Designing an antibody against a YlxR domain-containing protein

The target is the YlxR domain-containing protein from Humidesulfovibrio mexicanus: MTTAELATGPVRMCCICRQRRAKAELLRHVRAATGEGFVPDPRGIMPGRGLYVCDQGECRERFLRYGDRRKKR

The starting antibody Fv, with each chain numbered sequentially, is: VH: QVQLVQSGAEVKKPGSSVKVSCKASGGNFSNYVISWVRQAPGQGLEWMGGIFLALGLINYAQKFQGRVTITADESTSTAYMELSSLRSEDTAVYYCARGLLRFKGGEDFTAGELRIWGQGTTVTVSS VL: QSALTQPASVSASPGQSITISCTGTSSDIGRFNYVSWYQQHPGKAPKLLIFDVSKRASGVSHRFSGSKSGNTASLTISGLQAEDEADYYCSSANSSNRLVFGTGTKVTVL

All structures and binding effects here are computed, not measured.

What happens with H:Y32->N/H:G105->I/L:Y34->K? The modelled interface deteriorates sharply against the starting design, our first reference, and the variant has no reliable docked position. (H: and L: mark the heavy and light chains; target residues have no prefix.) In the reference, H:Y32 of CDR-H1 rests against L64 and D68 and hydrogen-bonds to D68, while L:Y34 of CDR-L1 lies against D55 and hydrogen-bonds to it. H:G105 in CDR-H3 only grazes A24. Losing two rings that combine packing with hydrogen bonding is a plausible cause, but the three swaps cannot be judged separately. None is kept.

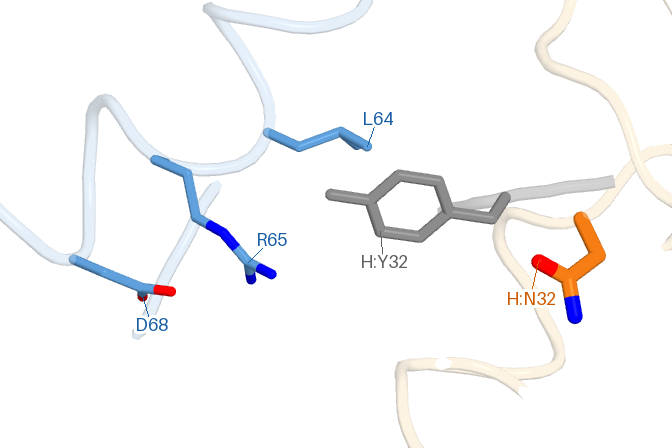
H:Y32->N beside target L64, R65 and D68, with the old side chain in gray, the new one in orange and the target's residues in blue. Dashes in these pictures mark polar contacts in a single prediction; the discussion ignores those that don't recur across predictions.

What does H:E113->H do in CDR-H3? This swap is predicted to improve binding. The glutamate only brushes G57, whereas the histidine makes a hydrogen bond to E61. The target's helix is acidic here, so replacing a negative charge with a hydrogen-bond donor probably both eases repulsion and adds an attraction. This design becomes the reference.

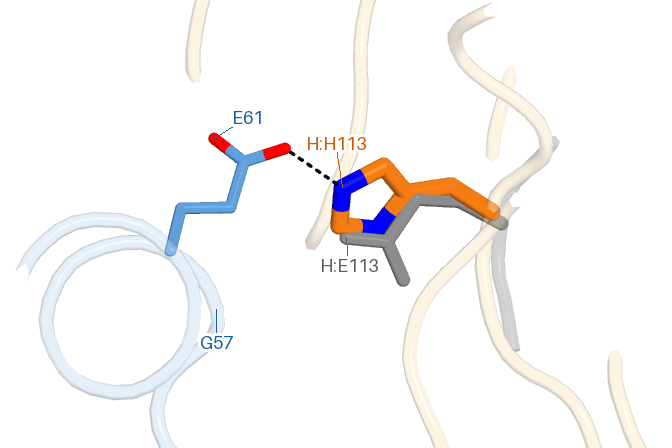
H:E113->H with target G57 and E61.

How does H:R102->Q/H:F103->I/L:Y34->L fare? It is predicted to weaken binding severely, and no dependable pose emerges. All three original residues meet D55. In CDR-H3, H:R102 forms a salt bridge with it and hydrogen-bonds to its backbone, while H:F103 bonds to it through its own backbone and spreads across E25, L26, L27, C54, D55 and R60. L:Y34 adds its hydrogen bond. The swaps remove a charge, a broad ring and a hydroxyl together, which likely dismantles the site around D55. The reference stays.

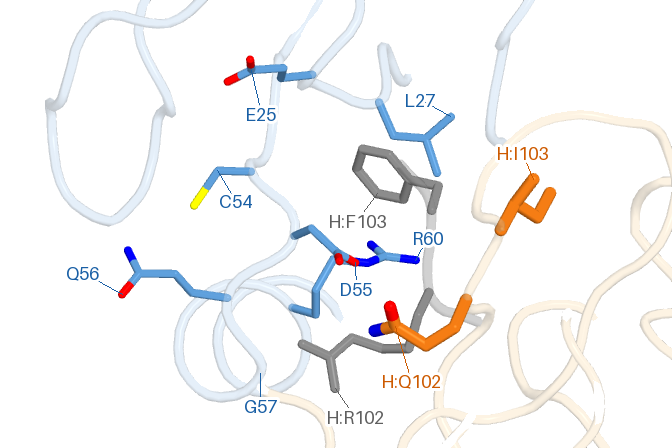
H:F103->I and H:R102->Q, overlaid on the reference pose, near target E25, L27, C54, D55 and R60.

What about L:D52->S in CDR-L2? The swap is expected to reduce affinity greatly, again leaving the antibody without a trustworthy placement. The aspartate accepts a hydrogen bond from the backbone of G57, at the start of a target helix. Exposed backbone NH groups at such sites suit a carboxylate, and the shorter, neutral serine may be unable to stand in. Because this is a lone swap, the loss traces to this position, and the aspartate is retained.

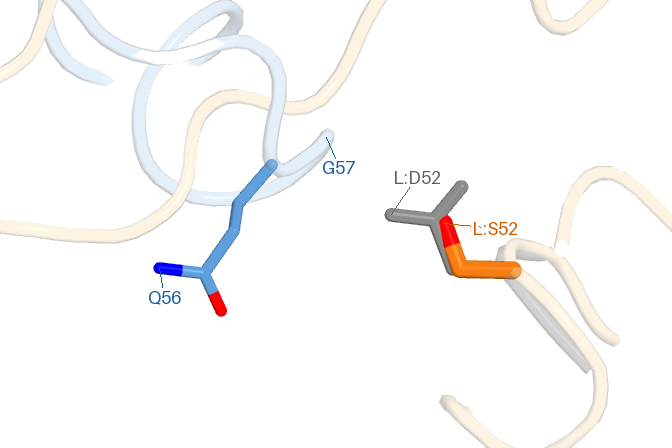
L:D52->S, overlaid on the reference pose, beside target Q56 and G57.

What is the effect of H:E107->I in CDR-H3? It is predicted to impair binding. The glutamate lies against R43, with which it forms a salt bridge in the starting model. Isoleucine finds no lasting contact, and H:F103 also stops packing against D55. An acidic side chain seems a better neighbor for this arginine than a branched hydrocarbon, so the swap is dropped.

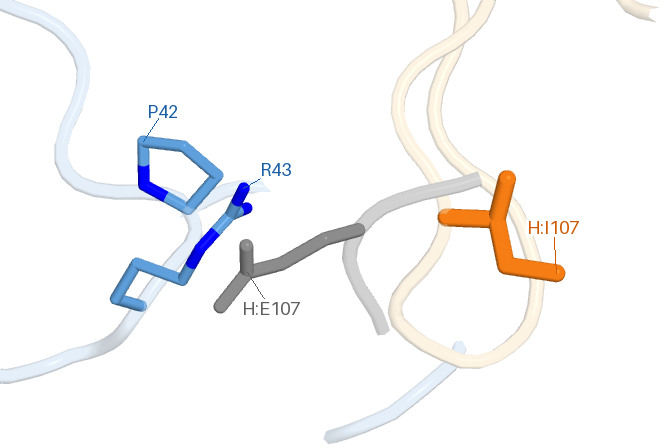
H:E107->I with target P42 and R43.

Where does L:R31->K/L:Y34->R/L:F51->Y lead? The modelled interface deteriorates by a wide margin. CDR-L1 position L:31 has no stable contact with either side chain. L:R34 trades the tyrosine's packing and hydrogen bond for a salt bridge with D55. The framework residue L:F51 covers G57 and E58, but as tyrosine it keeps only E58. Further away, H:N28 and H:Y32 each lose a hydrogen bond to D68, suggesting that the antibody has shifted. A new salt bridge does not guarantee a better interface, and the reference is unchanged.

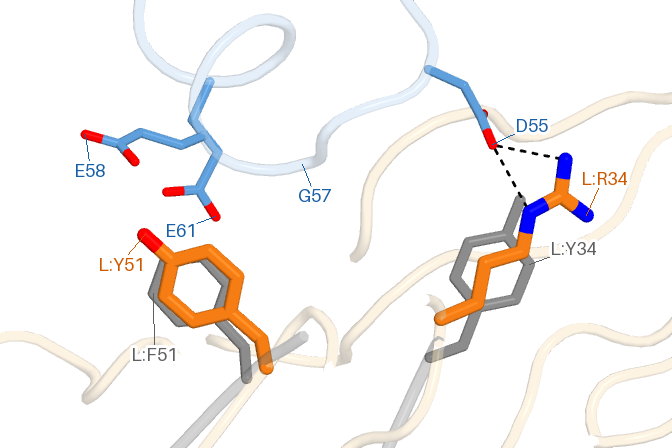
L:F51->Y and L:Y34->R among target D55, G57, E58 and E61.

What follows from H:F109->W in CDR-H3? The model predicts weaker binding. Phenylalanine sits against P42, while tryptophan holds no consistent contact. H:F103 picks up P42 but gives up E25 and L26, H:A54 leaves P40, and H:R102 comes close to the similarly charged R60. The bulkier ring appears to rearrange the loop instead of covering more of the target. It is not carried forward.

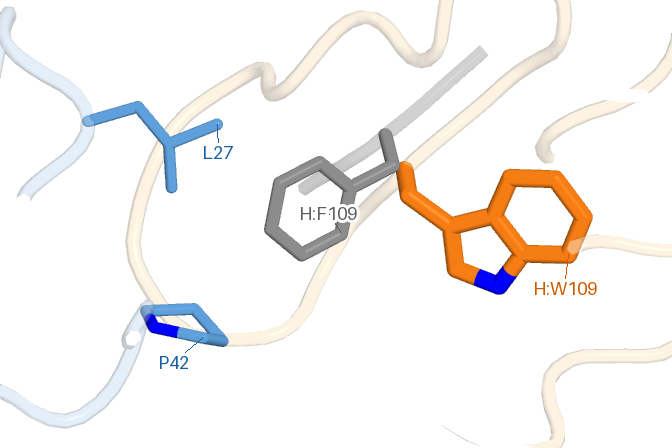
H:F109->W with target L27 and P42.

How does the design respond to H:N31->L/H:D108->L/H:T110->I? The combination is expected to enhance affinity. In CDR-H1, H:N31 hydrogen-bonds to the backbone of F38, and leucine exchanges that bond for packing along G37, F38 and V39. In CDR-H3, H:D108 has no persistent partner, but H:L108 settles against L27 and P42. Position H:110 stays out of regular contact. H:L101 gains contact with P40, while H:A54, H:L100 and H:F109 lose theirs with P40, G57 and P42, respectively. Better coverage of this nonpolar surface is a reasonable explanation, though no one swap can claim the gain. All three enter the reference.

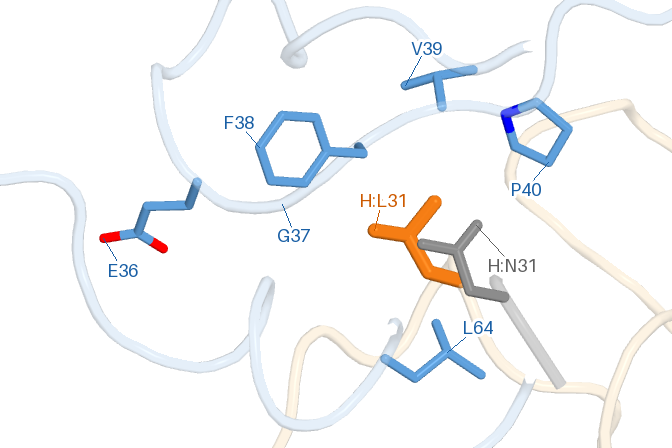
H:N31->L alongside target G37, F38, V39 and P40.

What comes of H:F52->Y/H:F103->I/L:Y34->R? This step is predicted to impair binding heavily. Either ring at H:52 in CDR-H2 packs against P40. H:I103 touches L27 and D55 but loses the phenylalanine's contacts with E25 and L26, along with the backbone hydrogen bond to D55. L:R34 now hardly reaches D55, so its earlier salt bridge is not dependable. CDR-H1 also moves, with H:N28 and H:L31 leaving D68 and G37 for contacts around F63 and L64. A loosened hold on D55 may again be involved. The reference stands.

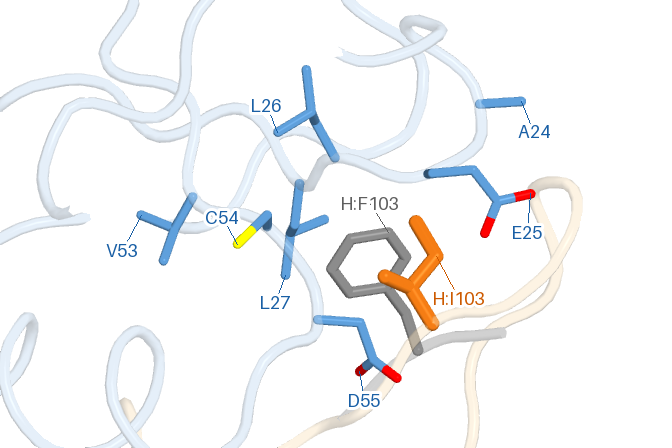
H:F103->I near target E25, L26, L27 and D55.

What happens with H:G27->R/H:Y32->H/H:L100->P? Predicted binding is about the same. In CDR-H1, H:G27 merely skims D68, whereas arginine forms a salt bridge with E36 and lies against K71. H:H32 keeps L64 but loses the tyrosine's contacts with D68, and H:N28 loses its backbone bond to that residue. In CDR-H3, H:P100 retains R60 and E61 but not L64, while H:H113 gains packing on G57 and E61. The gains and losses may cancel, and the swaps are not adopted.

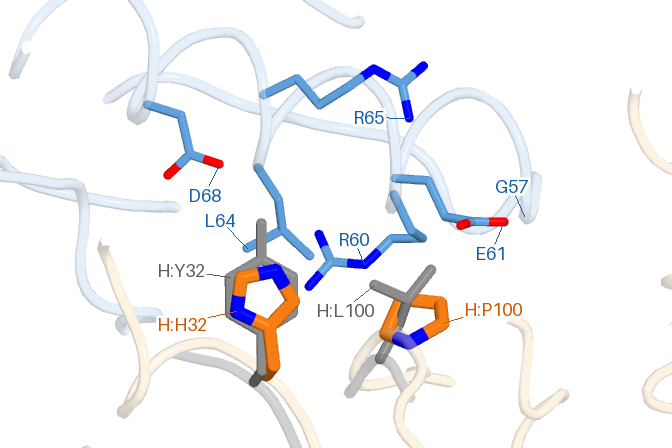
H:L100->P and H:Y32->H with target R60, E61, L64 and D68.

What does H:R115->L do in CDR-H3? The modelled interface neither improves nor deteriorates appreciably. Arginine packs against E61 and forms a salt bridge with it, and leucine makes only glancing contact. However, H:R98 takes up a salt bridge with E61, which may compensate, even as H:Y32 loses its hydrogen bond to D68. E61 seems able to accept either positive partner. The reference keeps H:R115.

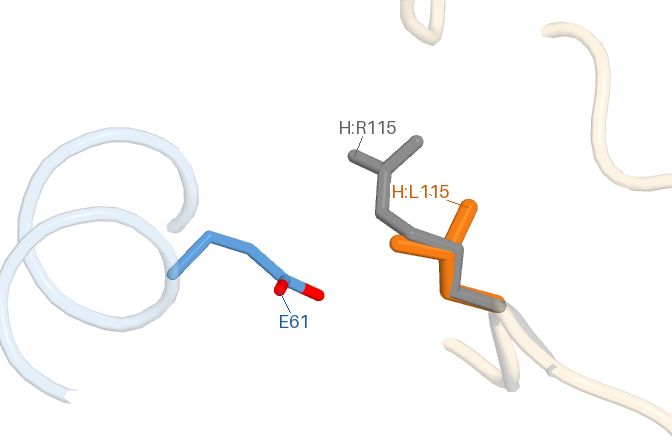
H:R115->L beside target E61.

And L:R98->Q in CDR-L3? It is expected to leave affinity essentially unchanged. Neither arginine nor glutamine maintains a contact with the target, which fits a position that contributes little directly. The reference stays as it is.

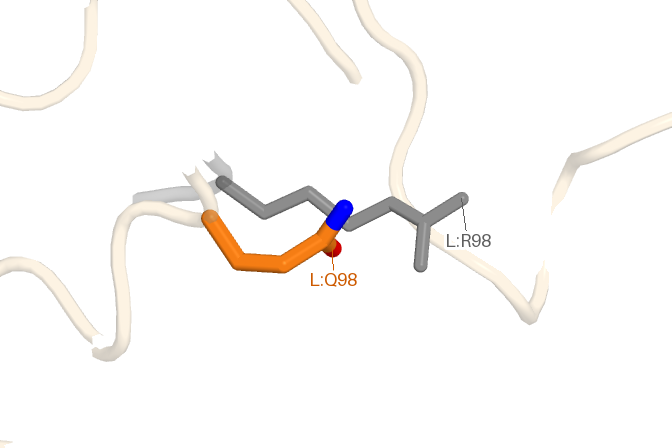
L:R98->Q, with no target residue near enough to be drawn.

How does H:Y32->S/H:L108->E/H:R115->D turn out? Binding is predicted to weaken markedly. H:S32 scarcely meets L64 and loses D68. H:E108 still touches P42 but no longer L27, and it brings a charge to a nonpolar patch. H:D115 replaces the salt bridge to E61 with a faint contact between two acids. H:N28 also loses a bond to D68, and H:L31 slides from G37 and V39 toward P40 and L64. Since leucine at H:115 is tolerated, losing that arginine is unlikely to be the whole story. The added charges and the missing ring are all suspects, and the set is discarded.

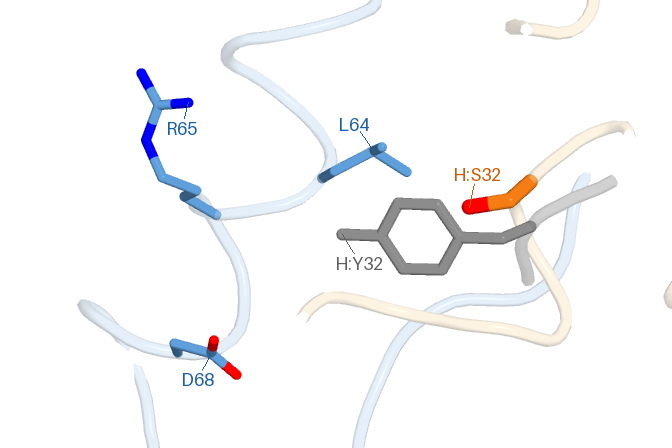
H:Y32->S near target L64, R65 and D68.

What results from H:L53->S/H:L100->Y/L:R98->Q? The modelled interface improves. Neither H:53 in CDR-H2 nor L:98 has a regular target contact before or after, and the light-chain swap is neutral on its own. H:Y100 packs against R60 and E61 as leucine does, but lets go of L64. H:F103 gains R60 and H:H113 gains packing on G57 and E61, while H:R115 loses its packing on E61 but keeps the salt bridge. CDR-H3 may sit more snugly on the helix, though the contacts do not clearly explain the gain. The three swaps join the reference.

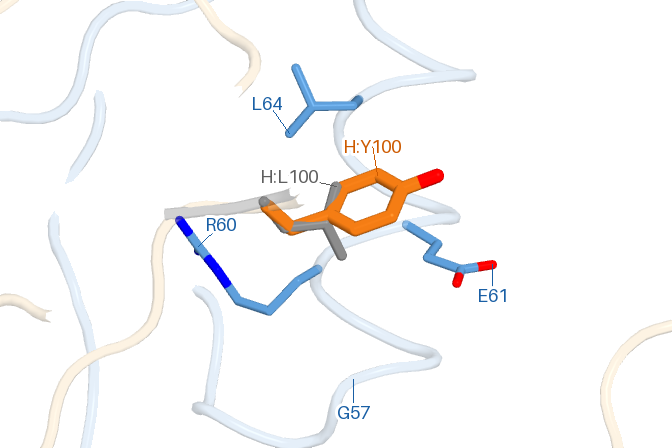
H:L100->Y with target G57, R60, E61 and L64.

What about H:L31->I/H:R102->Y/L:F51->T? These swaps are expected to reduce affinity substantially. H:I31 only skirts F38 and V39, where leucine packs closely, perhaps because isoleucine branches nearer the backbone. H:Y102 lies against R60 but gives up all the arginine's interactions with D55. L:T51 no longer covers G57 or E58. New contacts from H:Y100 to L64 and from L:D52 to R60 come with further losses at D68 and of the backbone bond from H:L101 to R60. Several regions suffer at once, so no single cause stands out, and the reference is retained.

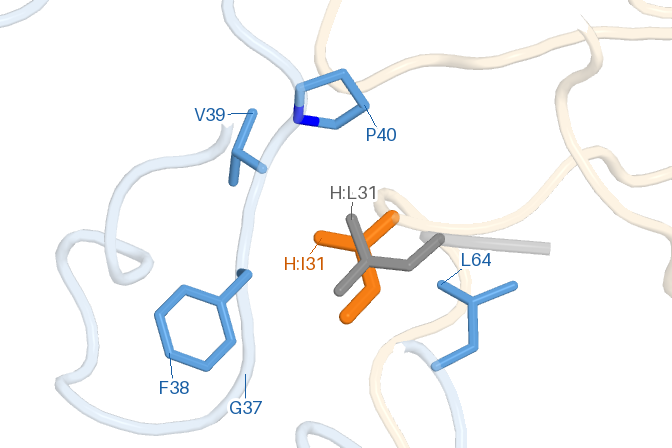
H:L31->I beside target G37, F38, V39 and P40.

The best design overall carries H:N31->L/H:L53->S/H:L100->Y/H:D108->L/H:T110->I/H:E113->H/L:R98->Q. It is predicted to bind far better than the start, with a confidently modelled interface, and its sequence is: VH: QVQLVQSGAEVKKPGSSVKVSCKASGGNFSLYVISWVRQAPGQGLEWMGGIFSALGLINYAQKFQGRVTITADESTSTAYMELSSLRSEDTAVYYCARGYLRFKGGELFIAGHLRIWGQGTTVTVSS VL: QSALTQPASVSASPGQSITISCTGTSSDIGRFNYVSWYQQHPGKAPKLLIFDVSKRASGVSHRFSGSKSGNTASLTISGLQAEDEADYYCSSANSSNQLVFGTGTKVTVL

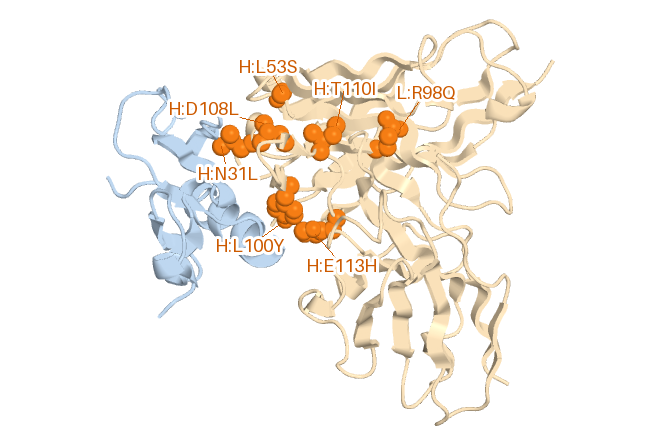
The whole final complex, with the target in pale blue, the antibody in pale orange and the side chains that differ from the start as orange spheres.

So what does this target want from a binder? The predictions favor surrounding D55 with an arginine at H:102, a broad phenylalanine at H:103 and a tyrosine at L:34. Every variant that changes one of these fares much worse, though always alongside other swaps. Single swaps give firmer support for an aspartate at L:52 to meet the backbone of G57, and for a histidine at H:113 to bond with E61. L:F51 and H:Y100 lay rings against the same helix, and H:R115 supplies a positive partner that appears replaceable. Further along, H:Y32 and H:N28 hold the region from L64 to D68.

On the nonpolar surface formed by L27, G37 to P40 and P42, the predictions favor well-fitted hydrophobic side chains: leucines at H:31 and H:108, supported by H:F52, H:L55 and H:L101. They argue against serine at L:52, isoleucine in place of H:E107 and the extra bulk of tryptophan at H:109. More tentatively, they advise against acids facing E61 or the nonpolar patch, small residues at H:32 or L:51, and giving up a well-packed ring for the promise of a salt bridge.